# Substitutions in a minibinder against a Mut7-C RNase domain

The starting design is a helical minibinder of 70 residues that rests its last helix and C-terminal loop against a Mut7-C RNase domain-containing protein from Methanomicrobia. All structures and effects described here come from comparing computed predictions, not from measurement.

Target sequence: MKENKGEKELRFVTDRMLGKLSTWLRILGHDTVYAAEVKGKSVEGEEDEDKALVAFAEHEARILLTRDKNLASSARKRGVQCVQIKTDDAMEQLKELLRHNVFINLEPVPARCSECNARVRKVAEGEEAILREKSYVPASMVGKCEFWVCERCGRIYWEGGHWRNMRERLRQLK

Starting binder sequence: VTVEEVKKLIEESDLSEEEKQFLYQVAEFIAKYEGNEKLEEVYRLIKKNGAKAFLEYAKSNAYYKVLYLQ

Modelled complex:
Amino acid sequence: MKENKGEKELRFVTDRMLGKLSTWLRILGHDTVYAAEVKGKSVEGEEDEDKALVAFAEHEARILLTRDKNLASSARKRGVQCVQIKTDDAMEQLKELLRHNVFINLEPVPARCSECNARVRKVAEGEEAILREKSYVPASMVGKCEFWVCERCGRIYWEGGHWRNMRERLRQLK
Amino acid sequence: VTVEEVKKLIEESDLSEEEKQFLYQVAEFIAKYEGNEKLEEVYRLIKKNGAKAFLEYAKSNAYYKVLYLQ
């Protein structure tokens, strides 16, 4: 089935070893849950967490990304779509996804908060006060560029001066 | 303002060594590719609000965050 290209937004859950990859997938606009954000009751540790992660991926119909061979095997036995990630570098990991026919978006979009995975929205005219409340937003930028705000955590995002460099790095994944 | 002056403010902060190394890379990038006006903006941000504010500034710009994710 190599002709089934997902046009719809792909959704992921990543294990604890893949925090940087989860942040990248959010920057690329994908709904991506990181393992620490999945609620699980752990009395004995990792095995309860692993079962919770697979069940979460199954329940929410997410692609499970993991470095753990045994977890990947367990997920596949339950019919959960899963990719075992073998490289350590996040850009190489994105390449791994493409090689497994997981056709991620390669254009950064302001759709997801890279910190908490909630949706971001554009900051409207007349909302400049929320920008001024953040000590990390330079006052000189207000009114000079577009801003986005996370609907959950309130983090402010904006377009950086070297947006082109990030796009070029992503193109090289092709 | 020079990149060394920005780095000195970062060095003197209470940030972790990993956080400091990330911010040194961001400061060098700004100095090399974005110009002195941007470097002065960051210097004033740190002087006014501390190096932690610069860390959050860098994390809020997706491109600088990618430098950290290397």

On binder helix 4, E56, Y57 and S60 cover a patch formed by target Y136, P138, R155 and W158. Helix 3 borders the target loop around Y136, and helix 2 leans on target H162. The binder's C-terminal loop runs across the target helices bearing W24, W163 and M166. Each round modifies the parent sequence, meaning the best design so far.

## Round 1: L69→F/Q70→L

Predicted binding by the L69→F/Q70→L variant resembles that of the parent sequence, which stays in place. Binder L69 lies against target K20, T23 and W24, whereas F69 only grazes K20. Position 70 trades a hydrogen bond to target R169 for packing against W24, M91 and R169, so gains and losses may cancel.

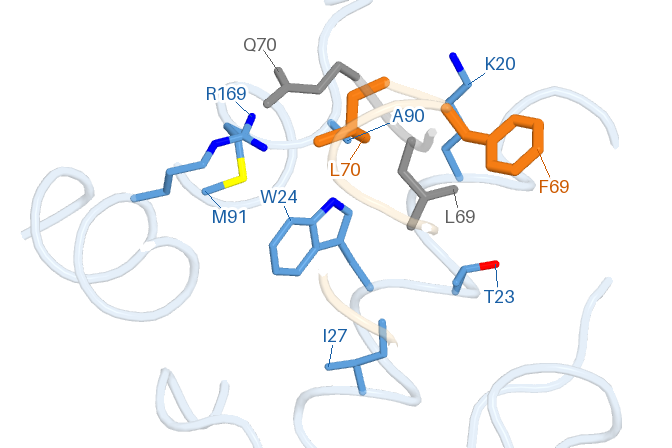
L69→F/Q70→L near target K20, W24, M91 and R169, with old side chains gray, new ones orange and target residues blue. Here and below, any dashes link polar atoms that lie close in one sampled model; the discussion ignores those that don't recur across predictions.

## Round 2: N61→S/K65→A

With N61→S/K65→A, engagement with the target is expected to improve, and both substitutions carry forward. At the end of binder helix 4, S61 hydrogen bonds to the backbone of target G160, which N61 merely brushes. In the loop, A65 gives up lysine's hydrogen bond to target S114 and salt bridge with E115. Those bonds appear dispensable, though neither substitution is tested alone.

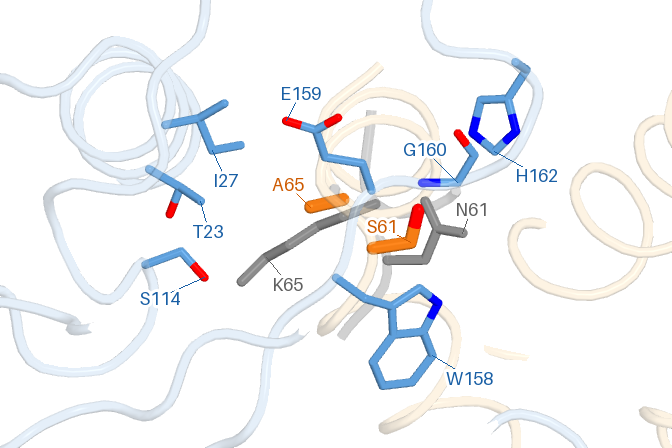
N61→S/K65→A beside target I27, S114 and G160.

## Round 3: K38→R/K59→E/S61→N

The binder with K38→R/K59→E/S61→N is predicted to underperform the parent sequence badly and is dropped. It has no reliable placement on the target. Both binder lysines make only glancing contact in the parent, but E59 could repel nearby target E115, and N61 may forfeit serine's bond to target G160.

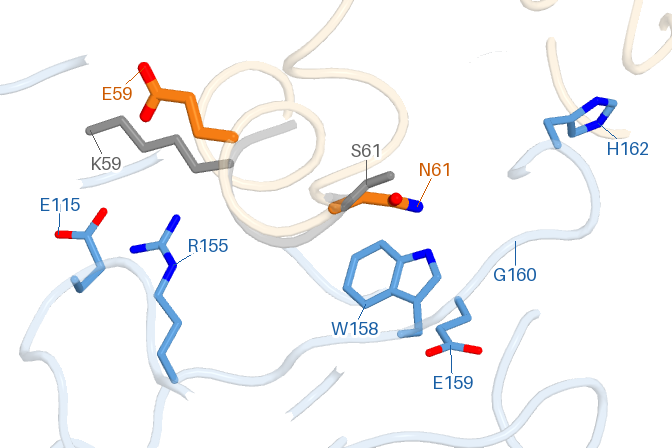
K59→E/S61→N with target E115, R155 and G160.

## Round 4: F29→S/A62→V/Q70→E

The F29→S/A62→V/Q70→E variant shows computed binding on par with the parent sequence, which is retained. In the binder loop, V62 exchanges contact with target W163 for P108, E159 and M166, plus a backbone hydrogen bond with W158. Binder E70 forms a salt bridge with target R169. S29 loses phenylalanine's contact with target H162, possibly offsetting these additions.

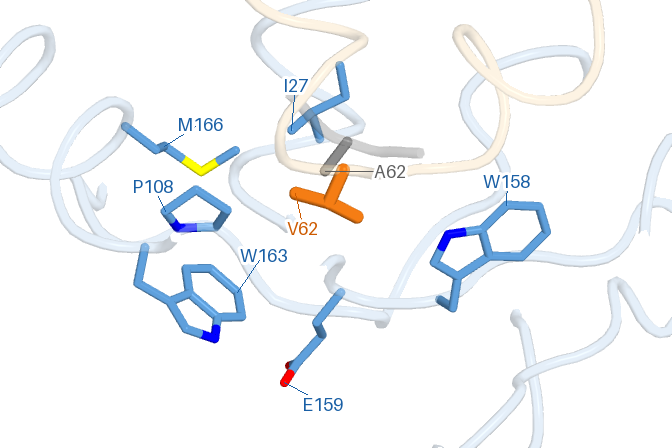
A62→V among target P108, W158, W163 and M166.

## Round 5: A62→F/V66→I/Y68→N

The A62→F/V66→I/Y68→N variant is predicted to associate more readily than the parent sequence and replaces it. Binder F62 keeps alanine's contact with target W163 and also reaches I27 and Y157, suggesting that the ring fills a hydrophobic recess. I66 stays on target M166 while moving from W24 to H162, and position 68 remains peripheral. The individual contributions are not separated.

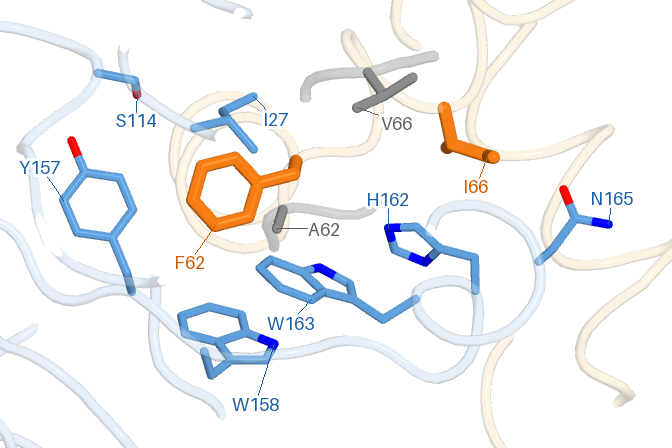
A62→F/V66→I with target I27, Y157, H162 and W163.

## Round 6: S60→L/N68→I

Modelled binding by the S60→L/N68→I variant trails far behind the parent sequence, and it is discarded. No dependable pose emerges. Binder S60 fits against target Y136 and W158 while hydrogen bonding to R155 and the backbones of I156 and W158. Leucine adds bulk and lacks a hydroxyl, so it probably disrupts this network. Binder N68 has little contact to lose.

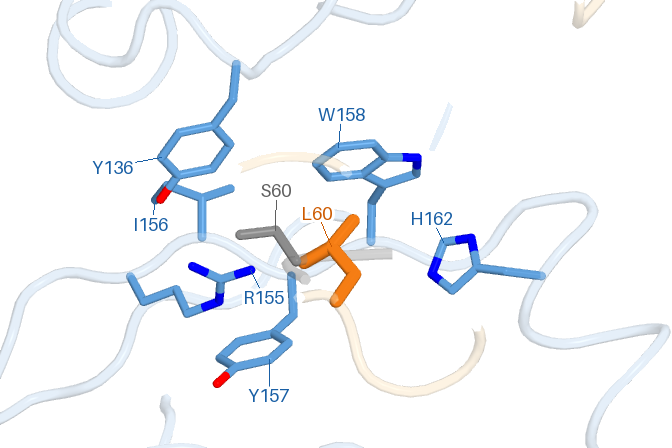
S60→L beside target Y136, R155, I156 and W158.

## Round 7: E56→D/S61→A

If the binder takes on E56→D/S61→A, its predicted engagement is preserved, and the parent sequence stands. The shorter D56 still meets target Y136 and pairs with R155. In this parent, binder S61 rests on target W158 and bonds to H162 through its backbone. Alanine does both, suggesting that the hydroxyl is unnecessary here.

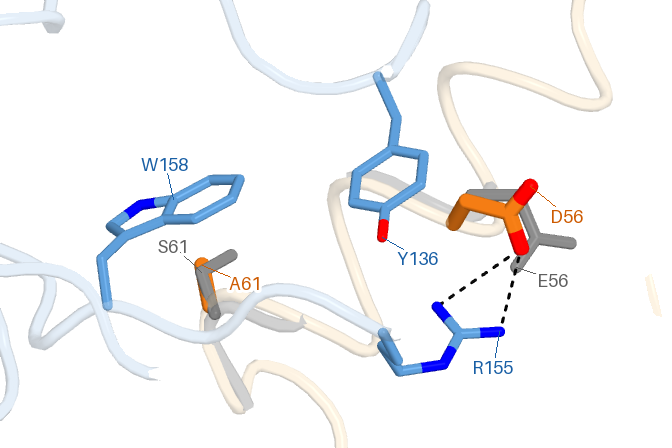
E56→D/S61→A with target Y136, R155 and W158.

## Round 8: F29→Q/E56→I

The binder with F29→Q/E56→I matches the parent sequence in predicted binding and is not adopted. I56 lies against target Y136 and R155 without a salt bridge, so packing may substitute for charge pairing. Q29 loses contact with target H162, but binder Y33 picks it up.

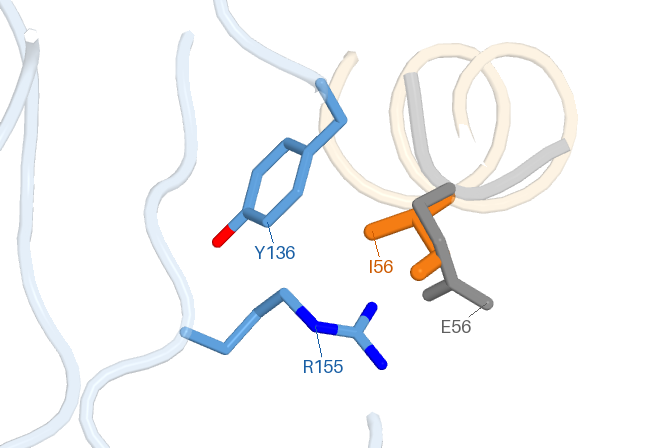
E56→I next to target Y136 and R155.

## Round 9: E56→Y/Y57→V

The E56→Y/Y57→V variant is expected to bind far more weakly than the parent sequence and is set aside. Its position on the target is uncertain. Binder Y57 spans target P138 and W158, a reach valine probably lacks, and valine also suits helices poorly. Although position 56 tolerates aspartate and isoleucine, a large tyrosine could add crowding.

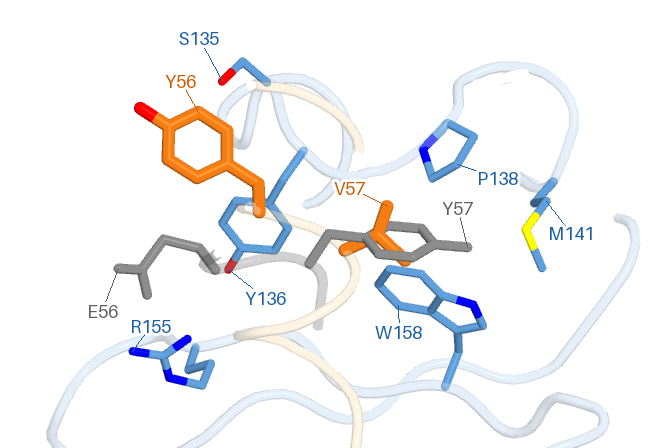
E56→Y/Y57→V near target Y136, P138, R155 and W158.

## Round 10: L45→S/Y63→E/L69→S

The L45→S/Y63→E/L69→S variant is modelled to associate much less readily than the parent sequence, which remains. Binder S45 loses target Y136, and S69 touches K20 in place of leucine's W24, M91, M166 and R169. Binder E63 hydrogen bonds to the target backbone from G161 to W163, but the pose shifts and helix 3 loses contacts. The new polar bonds apparently cannot make up for the lost packing.

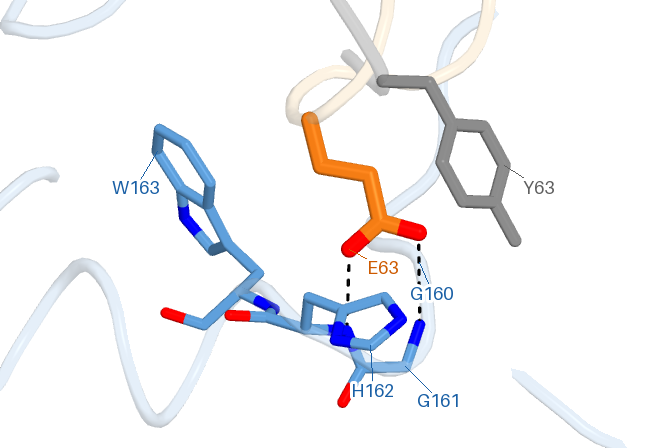
Y63→E beside target G160, G161, H162 and W163.

## Round 11: I10→V/I66→L

Computed binding by the I10→V/I66→L variant falls short of the parent sequence, so neither substitution is kept. Binder L66 retains target H162 but swaps M166 for the polar N165, plausibly a poorer partner. Position 10, in binder helix 1, has no stable target contact, so any effect there would be indirect.

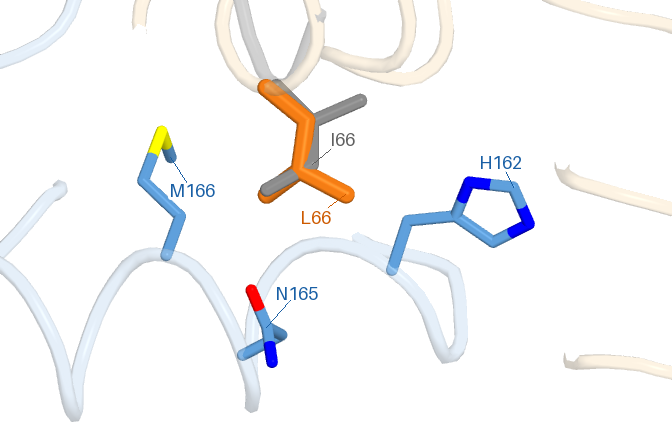
I66→L with target H162, N165 and M166.

## Round 12: E41→R/F62→D

With E41→R/F62→D, engagement is predicted to be severely impaired, and the variant is dropped. It finds no convincing pose. Binder D62 replaces the ring lying against target I27, Y157 and W163 with a charge that is probably costly to bury. R41 may also disturb glutamate's contacts with target P138, S140 and M141.

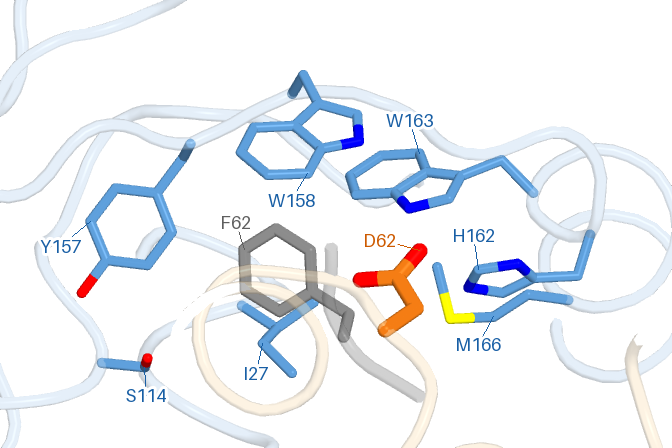
F62→D laid onto the parent pose, among target I27, Y157 and W163.

## Round 13: F29→W/F62→D/N68→H

The binder with F29→W/F62→D/N68→H is expected to underperform the parent sequence by a wide margin and goes no further. Its placement is again unresolved. The recurrence of D62 with different companions points to aspartate suiting the hydrophobic site poorly, although the larger binder W29 could also crowd target H162.

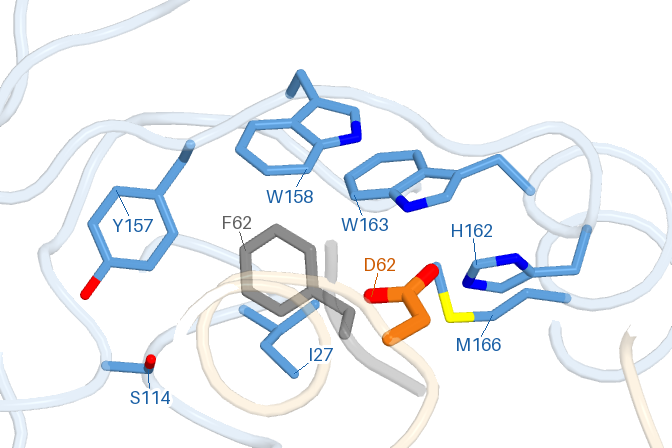
F62→D in this variant, overlaid on the parent pose with target I27, Y157 and W163.

## Round 14: K59→E/Y64→N/I66→R

The K59→E/Y64→N/I66→R variant shows much weaker predicted binding than the parent sequence and is rejected. Binder E59 sits close to target E115, where like charges presumably repel. In the binder loop, N64 loses target T23, and R66 loses H162 and M166. The salt bridge from binder E56 to target R155 also disappears.

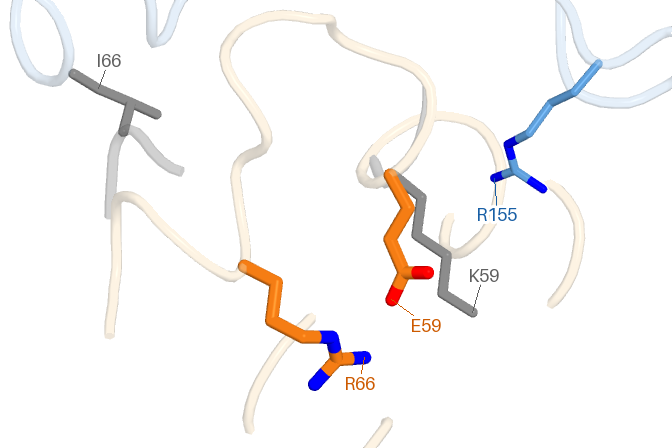
K59→E/I66→R with target R155, the old binder laid onto the new pose.

## Round 15: S60→W/L69→N

The S60→W/L69→N variant is predicted to associate far less readily, leaving the parent sequence unchanged. Binder W60 leans on target Y157 and makes none of serine's hydrogen bonds, again suggesting that bulk fits poorly here. Binder N69 bonds to the backbone of target A90 and M91 but leaves W24, M166 and R169.

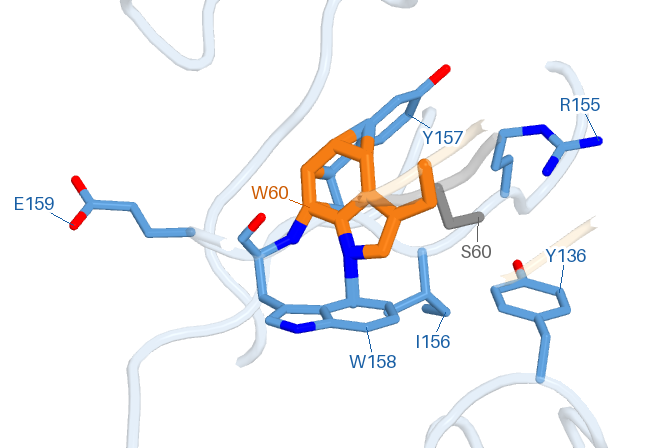
S60→W near target R155, I156, Y157 and W158.

## Round 16: S61→N/L69→F

Predicted binding by the S61→N/L69→F variant lags far behind the parent sequence, which is kept. Binder N61 stays on target W158 but loses the backbone bond to H162. F69 touches target W24 and A90 while giving up M91, M166 and R169, and binder A65 and I66 also lose packing. F69 is tolerated alongside L70 in round 1, so any cost it carries may depend on its neighbours.

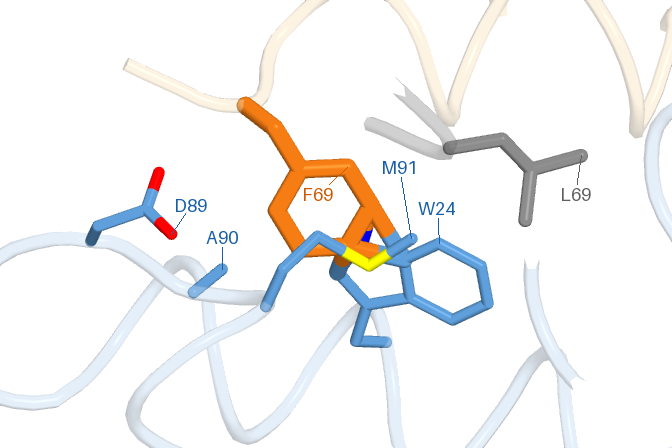
L69→F near target W24, A90 and M91, the old binder laid onto the new pose.

## Round 17: E41→F/S61→M

If the binder takes on E41→F/S61→M, its modelled engagement is enhanced, and both substitutions carry forward. Binder M61 lies against target W158 and H162, rings that plausibly suit a flexible, nonpolar side chain. On helix 3, F41 keeps target P138 but loses S140 and M141. Binder A53 and K59 gain packing while L45 and Y57 lose some, so the contacts do not single out a cause.

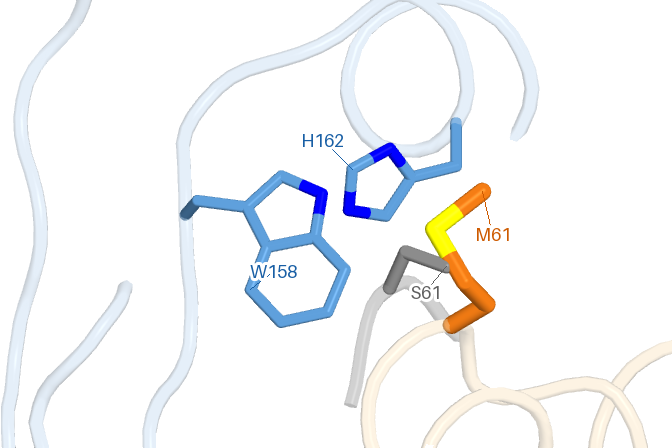
S61→M beside target W158 and H162.

## The resulting design

The best design is the round 17 variant, which carries E41→F/N61→M/A62→F/K65→A/V66→I/Y68→N relative to the start. It is predicted to bind far better than the starting design, with a confidently modelled interface.

Final binder sequence: VTVEEVKKLIEESDLSEEEKQFLYQVAEFIAKYEGNEKLEFVYRLIKKNGAKAFLEYAKSMFYYAILNLQ

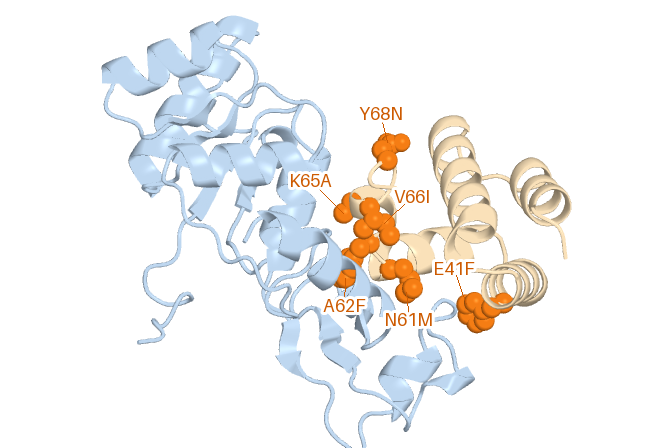
The whole final complex, with the target pale blue, the binder pale orange and side chains that differ from the start as orange spheres.

## What this target wants from a binder

The predictions favor an interface centred on binder positions 57 to 62. They prefer an aromatic Y57 against target W158, a small S60 that hydrogen bonds to target R155 and I156, a nonpolar M61 across target W158 and H162, and an aromatic F62 among target I27, Y157 and W163. Binder position 56 accepts an acid or isoleucine, and positions 29 and 70 appear permissive. The best design also keeps Y64 against target T23, A65 against target W24, and the aliphatic I66 and L69, though these last two are not among its final contacts.

The predictions disfavor bulk at binder position 60, aspartate at 62, glutamate at 59 near target E115, a return to asparagine at 61, and polar replacements for Y64, I66 or L69. Because every round combines substitutions, each of these preferences is an inference.